# Side-chain replacements in a nanobody modeled against HpxZ

The starting design is a 115-residue nanobody (VHH) that sits against strands and neighboring loops of HpxZ, an oxalurate catabolism protein from Pseudomonadota. All structures and outcomes here are computed, so the effects on binding are predictions that no experiment has checked.

Target sequence: MQINDAEIVAEVRAAFDGYEIALCANDLAMLRELFWASPLTLRYGPRENLYGADAIHAFRAGRPAIQRPRDLLRVIISTFGRDAATANAEFMMPGDARLGRQSQTWIRTPNGWRIVAAHVSYEEP

Starting nanobody: EVQLVESGGGLVQAGESLRLSCAASGSLSRFILMGWYRQPPGKQREGVAAIIRSGKTYYAESVKGRFAISKANAKNTVYLQMNSLRPEDTAVYYCKVYTDYGSYWGQGTQVTVSS

The two are predicted to dock like this:
């Protein structure tokens, strides 16, 4: 199993960058596309657990339809073979002095790279 | 291996100002994020202000417009200017920095604001 093959790291980084653009713009259609369309997909947020791609979409659709820019301080991509990866980000949100952290598991599907699990938290002071 | 020394705390009256300093052992360019946290009496510690390497700043809503974080790279020091102080700002104030390899806390400095 090749770890961190430069070509595969670049592919996953491009997918992550697409996610970041969609997230900051609150592009619900693109966010839905980037998450694996399965009842097994999950997202743990700072205050909620979301089980299944439909629950994740419904949560985002129920929020105010506004842009939520953030600043990425560090992004670490690791790849395991050609079809599995993690993306880990540290970020700051406007109006919040706490460090934000996001972990994502990415899998290559026939239709491209998809997020199958995500976790977002803020460092407890 | 990062040492942080906070200073500038004390007793002040409501409406007055204080400036806190956090002197770091070594260059501030090592840090991706530098911040101030506070622990009010009997409460959990909370984030107050943060500054990243580029100089962009972030504030908790409770202090926005009253507090200002800054840094002086030549002095390896991070500052918190606290204006229009209120009794609810009474807390131990901690400096925290983040490197590529971990994070480090200072020992804290007491700020007490009397009514």
């Amino acid at each position: 199993m090749q770890i961190n093959d430069a070509e595969i790291v670049a592919e996953v980084r491009a997918a992550f960058d697409g996610y970041e653009i969609a997230l900051c713009a609150n592009d619900l259609a693109m966010l839905r596309e980037l998450f694996w369309a399965s009842p097994l997909t999950l997202r743990y947020g700072p205050r909620e657990n979301l089980y299944g791609a439909d629950a994740i979409h419904a949560f985002r659709a129920g929020r105010p339809a506004i842009q939520r820019p953030r600043d990425l301080l560090r992004v670490i991509i690791s790849t395991f073979g050609r079809d599995a990866a993690t993306a880990n980000a540290e970020f700051m949100m406007p109006g919040d002095a706490r460090l934000g952290r996001q972990s994502q598991t990415w899998i290559r599907t026939p239709n491209g790279w998809r997020i199958v699990a995500a976790h977002v938290s803020y460092e407890e002071p | 291996e990062v040492q942080l020394v906070e200073s500038g705390g004390g007793l002040v009256q409501a409406g007055e100002s204080l400036r806190l300093s956090c002197a770091a052992s070594g260059s501030l360019s090592r840090f991706i994020l530098m911040g101030w946290y506070r622990q009010p009496p009997g409460k959990q510690r909370e984030g107050v202000a943060a500054i990243i390497r580029s100089g962009k700043t972030y504030y908790a809503e409770s202090v926005k417009g009253r507090f200002a974080i800054s840094k002086a790279n030549a002095k390896n020091t991070v500052y918190l200017q606290m204006n229009s102080l209120r009794p609810e700002d009474t807390a131990v104030y901690y400096c925290k920095v983040y490197t590529d390899y971990g994070s480090y806390w200072g020992q804290g400095t007491q700020v007490t604001v009397s009514s």

Residues are numbered sequentially along each chain, without an antibody numbering scheme. From the binder's CDR1, L33 rests against target L73, M92 and L99. In CDR2, binder A50 meets target A97, binder I52 meets target L73, and binder K56 forms a salt bridge with target D71. Binder Y58 hydrogen-bonds to the same aspartate and lies against target M92.

In CDR3, binder K96 and Y98 both engage target E123, Y98 also contacts target L99, and binder D100 makes a backbone hydrogen bond with target R74. The binder's framework residues Y37 and R45 lie against target P125. Each variant is built on the running best and compared with it.

## 1. T99S

Binder T99, in CDR3, only grazes target R74. Its replacement by serine removes a methyl group and keeps the hydroxyl.

The variant is level with the starting design by the score and is not retained. S99 grazes target R74 just as threonine does, while neighboring binder Y98 shifts its hydrogen bond and packing from target E123 to E90. The methyl group appears to contribute little, and the tyrosine may be similarly content with either glutamate.

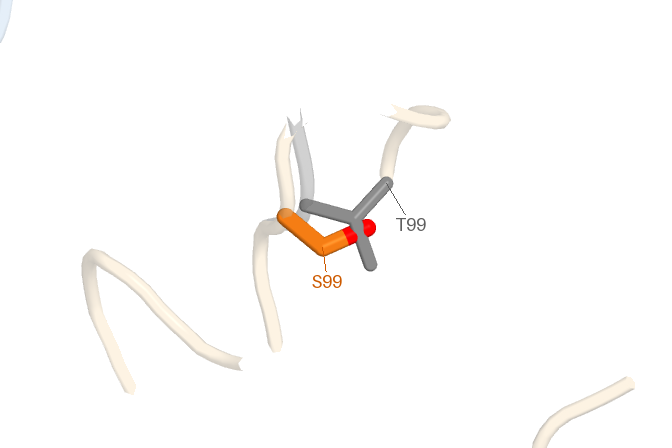
Close-up of T99S, with the old side chain in gray and the new one in orange; target residues, blue in these views, are too distant to be drawn here. Only one of the repeated predictions is pictured each time, with dashes for its possible hydrogen bonds; the text follows the consensus of the predictions, so the two can differ.

## 2. S103D

Binder S103, also in CDR3, makes marginal contact with target E123. Aspartate puts a negative charge at this position.

By the score, this variant is inferior, and the starting design stays. The model gives no reliable placement of the binder, so the new contacts are unknown. Repulsion is a plausible cause, since the added carboxylate would lie near that of target E123.

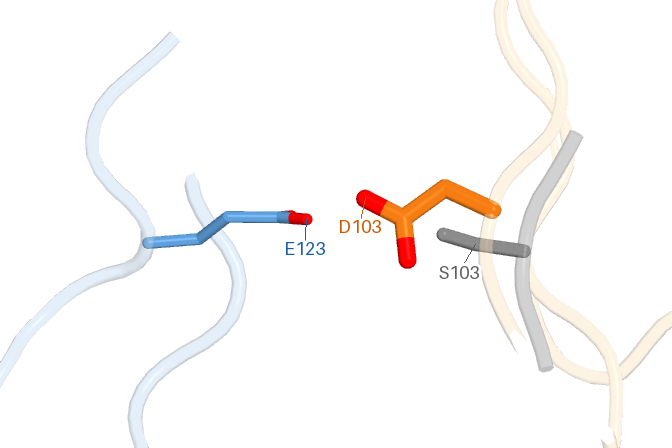
Close-up of S103D with target E123.

## 3. I52L and K96R

Binder I52 in CDR2 rests on target L73, and binder K96 in CDR3 forms a salt bridge with target E123. Both replacements preserve chemical class while changing shape.

The pair is inferior by the score and is dropped. No dependable binding arrangement emerges. Leucine branches farther from the backbone than isoleucine, and arginine ends in a broader charged group than lysine. Either could disturb the fit, but their effects cannot be separated.

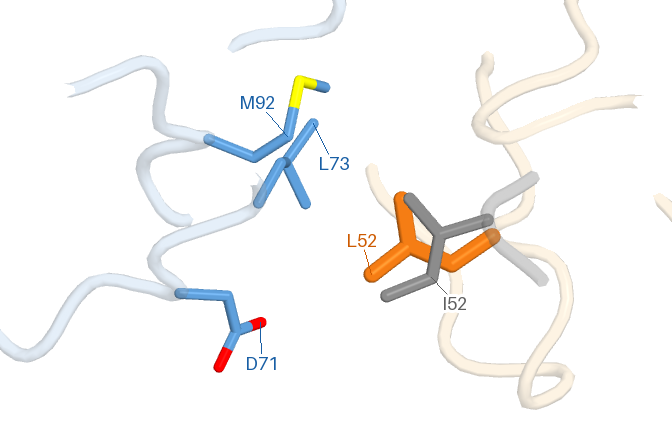
Close-up of I52L with target D71, L73 and M92.

## 4. Y98W

Binder Y98, in CDR3, lies against target L99 and E123 and hydrogen-bonds to the glutamate. Tryptophan offers a larger ring system with an NH donor.

The score shows no real difference, so tyrosine stays. W98 keeps the hydrogen bond and packing with target E123, though not the contact with target L99. In this setting, one aromatic donor seems able to stand in for the other.

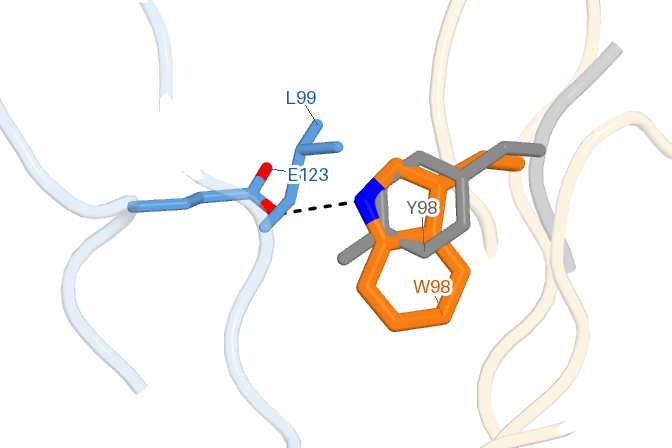
Close-up of Y98W with target L99 and E123.

## 5. K96S

This replacement changes binder K96 alone, exchanging the lysine that pairs with target E123 for a short, neutral serine.

The result is far inferior by the score, and lysine is kept. The binder's position becomes uncertain in the model. Serine has neither the reach nor the charge to reproduce the salt bridge, which suggests that this ion pair is an important anchor.

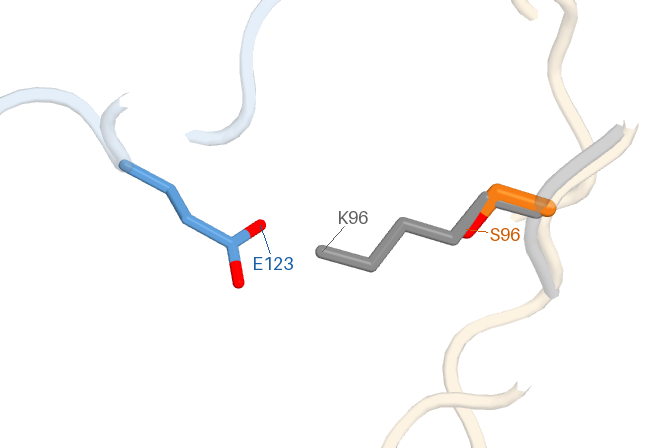
Close-up of K96S with target E123, the variant laid onto the earlier design's pose.

## 6. Y58I

Binder Y58, in CDR2, hydrogen-bonds to target D71 and rests against target M92. Isoleucine is hydrophobic but has no ring or hydroxyl.

Isoleucine proves far inferior by the score and is discarded. The complex cannot be modeled with confidence. A short, branched side chain probably cannot cover the methionine as a flat ring does, although this variant also gives up the hydrogen bond.

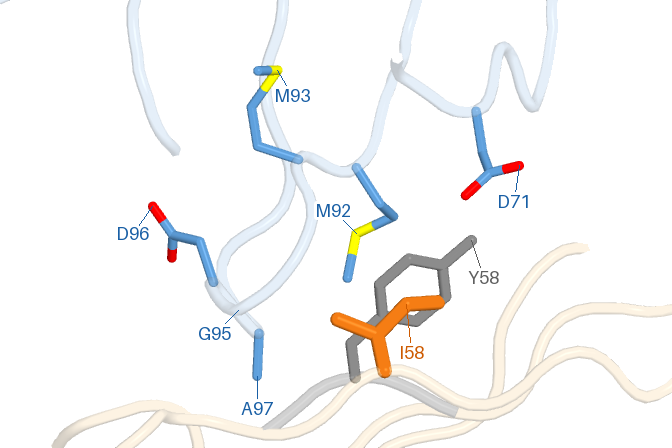
Close-up of Y58I with target D71, M92, M93, G95, D96 and A97.

## 7. Y58N

Binder Y58, the partner of target D71 and M92, now becomes asparagine, a small polar residue that can donate hydrogen bonds.

This variant too is far inferior by the score, leaving the starting design in place. Again the model settles on no trustworthy arrangement. Asparagine is probably too short to reach target D71 as tyrosine does, and it offers little surface to M92. Neither polarity nor hydrophobicity alone seems sufficient here.

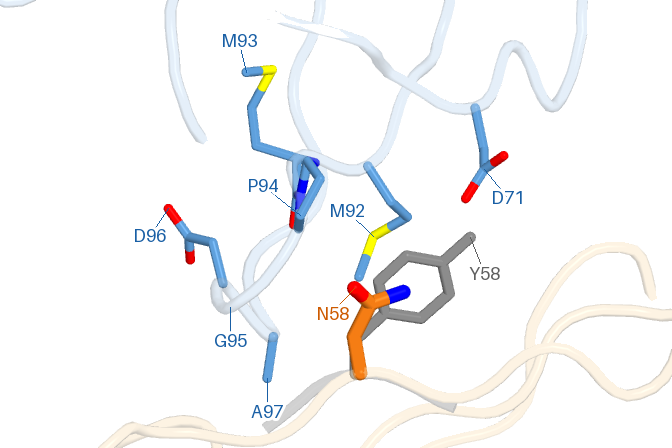
Close-up of Y58N with target D71, M92 and the M93 to A97 loop segment.

## 8. Y98A

Alanine cuts binder Y98 back to a methyl group, removing the ring that meets target L99 and E123 and the hydroxyl that bonds to E123.

The score ranks the variant as inferior, and it is set aside. Its contacts cannot be read because the predicted placement is unreliable. Given that tryptophan is tolerated, the likely problem is the loss of a large side chain that both fills space and donates a hydrogen bond.

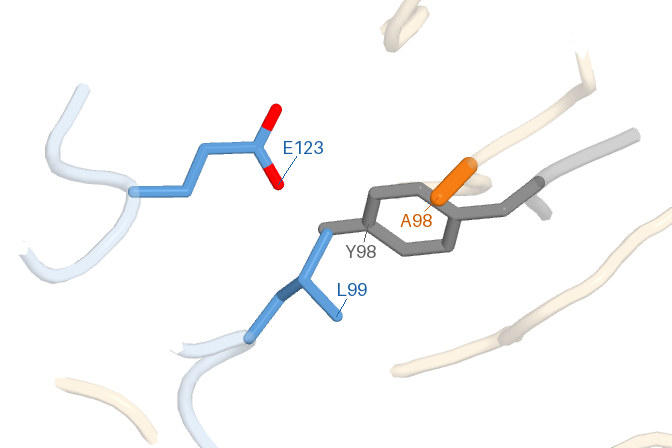
Close-up of Y98A with target L99 and E123.

## 9. Y58F and D100E

Binder Y58 contacts target D71 and M92, and phenylalanine removes only its hydroxyl. Binder D100, which has a backbone hydrogen bond with target R74, is lengthened to glutamate.

Together the replacements are superior by the score, and the variant becomes the running best. F58 loses the hydrogen bond but lies against target D71, M92 and M93, while E100 preserves the backbone bond with target R74. Neither replacement can be credited alone. Set beside the isoleucine and asparagine results, however, this suggests that position 58 depends on its aromatic ring and can spare the hydroxyl.

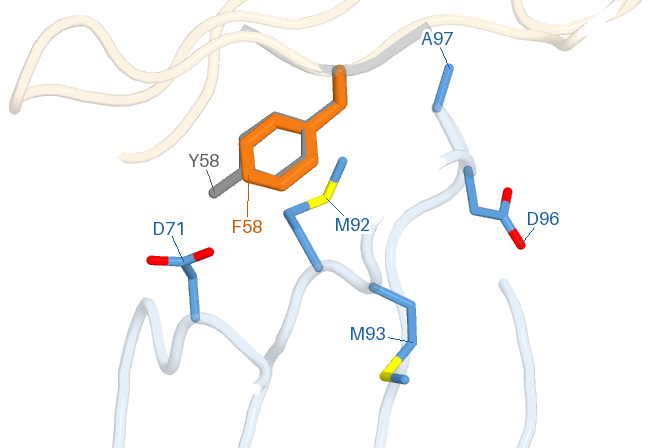
Close-up of Y58F with target D71, M92, M93, D96 and A97.

## 10. Y98V

In the new running best, binder Y98 still contacts target L99 and hydrogen-bonds to E123. Valine puts a compact, branched hydrophobic group in its place.

Valine is far inferior by the score and is not carried forward. V98 only brushes target E90 and L99, no longer engages E123, and binder L33 loses its own contact with target L99. As with alanine, the side chain appears too small, and its effect seems to spread to neighboring packing.

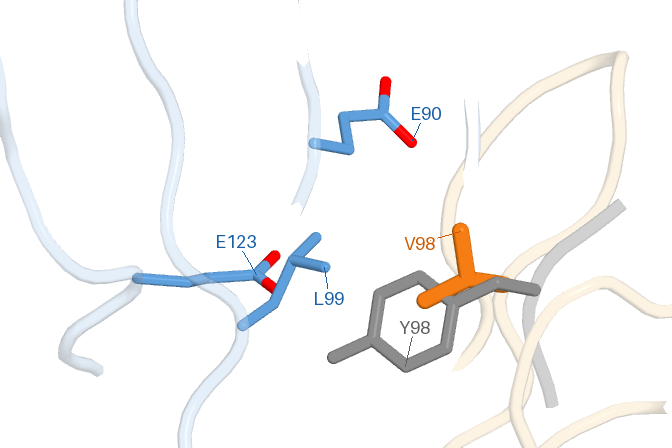
Close-up of Y98V with target E90, L99 and E123.

## 11. Y98W

Tryptophan again replaces binder Y98, the partner of target L99 and E123, this time in a binder carrying F58 and E100.

Here the variant is superior by the score, and W98 joins the running best. It lies against target E123 and hydrogen-bonds to it, exactly as in variant 4, so the contacts do not explain the different outcome. The value of this replacement may depend on the surrounding sequence.

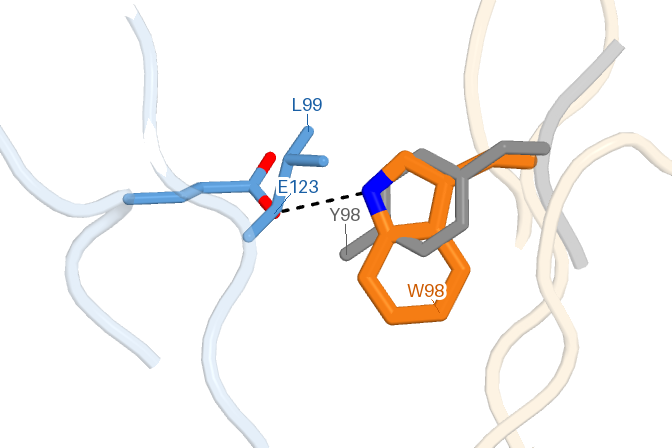
Close-up of Y98W with target L99 and E123.

## 12. I32Y

Binder I32, in CDR1, rests against target L73 in the running best. Tyrosine is longer, aromatic and polar at its tip.

The score places this variant as superior, and it takes over as the running best. Y32 keeps the contact with target L73, extends the packing to R74 and adds a hydrogen bond to E90. The gain probably reflects a match to this mixed surface: the ring can cover leucine and the nonpolar stem of arginine while the hydroxyl reaches a carboxylate.

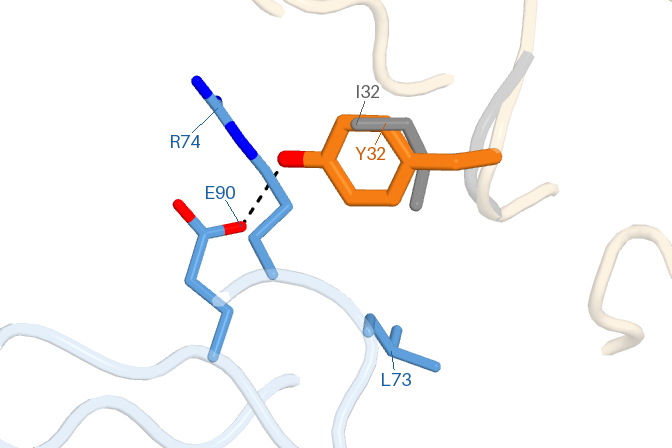
Close-up of I32Y with target L73, R74 and E90.

## 13. Y59Q

Binder Y59, in CDR2, skims the target loop at G95, D96 and A97. Glutamine exchanges its ring for a flexible polar chain.

The two designs are comparable by the score, and Y59 remains. Q59 has only faint contact with target G95 and D96. Unlike its neighbor at 58, this position seems too peripheral for a ring to matter.

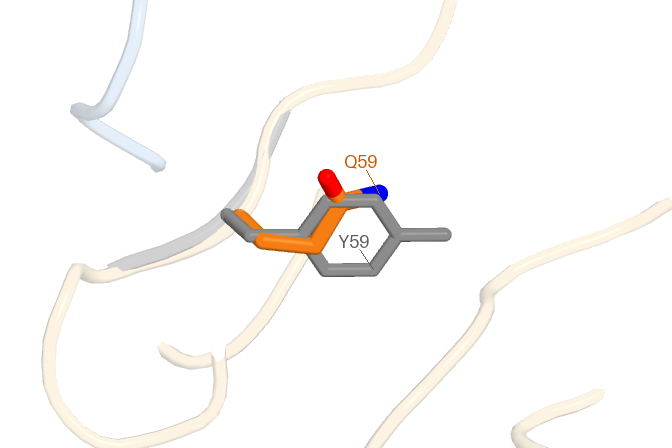
Close-up of Y59Q, with no target residue near enough to be drawn.

## 14. Y32N and W98R

Binder Y32 covers target L73 and R74 and bonds to E90. Binder W98 now lies against target L99 as well as E123, to which it hydrogen-bonds. Asparagine and arginine, respectively, replace the two aromatic residues.

The double variant is far inferior by the score, so both rings stay. N32 has only glancing contact with target L73 and E90. R98 forms a salt bridge with target E90 and contacts L99, but leaves E123. The new ion pair apparently cannot make up for the lost packing and hydrogen bonds, though the decline cannot be assigned to either replacement.

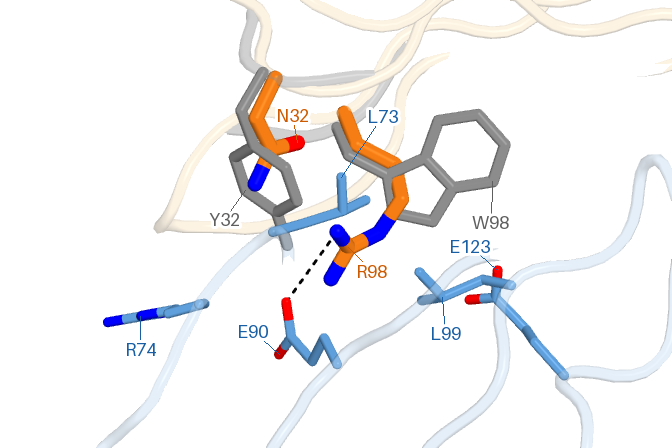
Close-up of W98R and Y32N with target L73, R74, E90, L99 and E123.

## 15. L28I

Binder L28, in CDR1, has no consistent contact with the target. Isoleucine changes its branching without changing its size.

The score is essentially unchanged, and leucine is kept. I28 also stays clear of the target, as might be expected of a conservative replacement outside the interface.

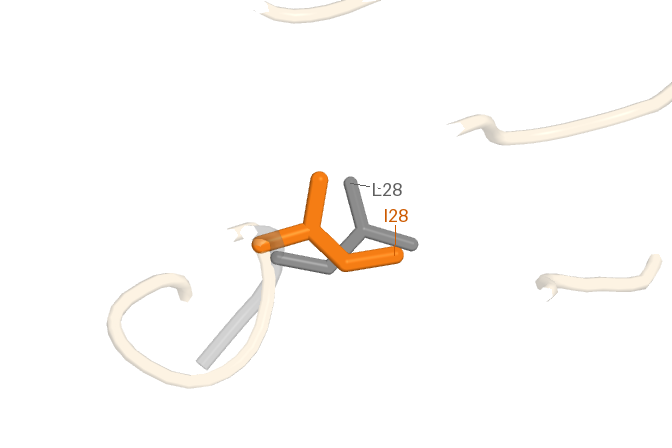
Close-up of L28I, with no target residue near enough to be drawn.

## 16. E100Q

In the running best, binder E100 makes only slight contact with target R74. Glutamine has a similar shape but no charge.

Neither design is superior by the score, and E100 stays. Q100 makes a backbone hydrogen bond with target R74, as aspartate and glutamate do in earlier designs. A negative charge seems unnecessary here, consistent with a contact that involves the backbone.

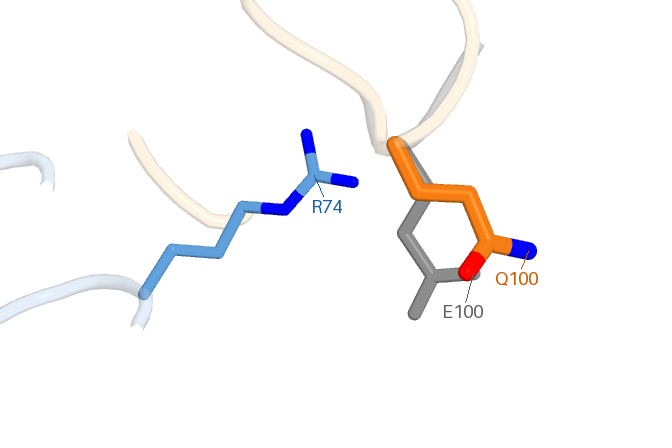
Close-up of E100Q with target R74.

## The best design

The overall best is variant 12, which carries I32Y, Y58F, Y98W and D100E. It is far superior to the starting design by the score, and its interface is predicted with confidence.

Final nanobody: EVQLVESGGGLVQAGESLRLSCAASGSLSRFYLMGWYRQPPGKQREGVAAIIRSGKTFYAESVKGRFAISKANAKNTVYLQMNSLRPEDTAVYYCKVWTEYGSYWGQGTQVTVSS

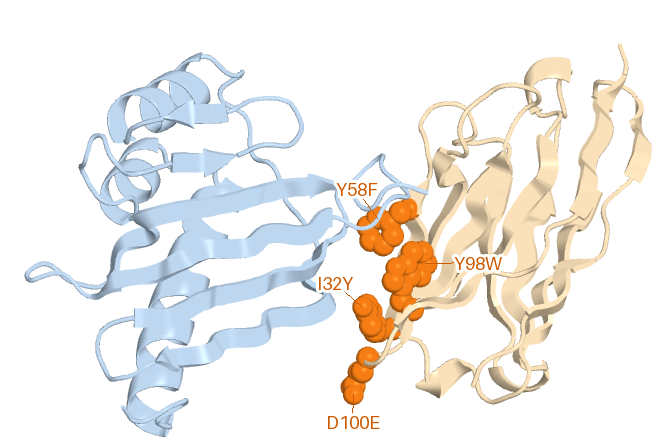
The whole final complex, with the target in pale blue, the binder in pale orange and the side chains that differ from the start as orange spheres.

## What the predictions favor against HpxZ

The predictions favor aromatic side chains at three binder positions. Tyrosine at 32 covers target L73 and R74 while bonding to E90. A ring at 58 lies against target D71 and M92, with no apparent need for a hydroxyl. At 98, a large aromatic hydrogen-bond donor, tryptophan in the best design, engages target L99 and E123.

Binder K96 appears to anchor the complex through its salt bridge with target E123. Binder L33 and I52 supply hydrophobic packing around target L73, binder K56 pairs with target D71, and framework Y37, R45 and W105 meet target P125. These last contacts are present in the model, but none is probed by a single replacement.

The models disfavor small or branched aliphatic residues at binder 98, isoleucine or asparagine at 58, serine at 96, and an acidic residue at 103 beside target E123. The combinations I52L with K96R and Y32N with W98R are also best avoided. Binder positions 28, 59, 99 and 100 tolerate the replacements tried, with no predicted gain from any of them alone.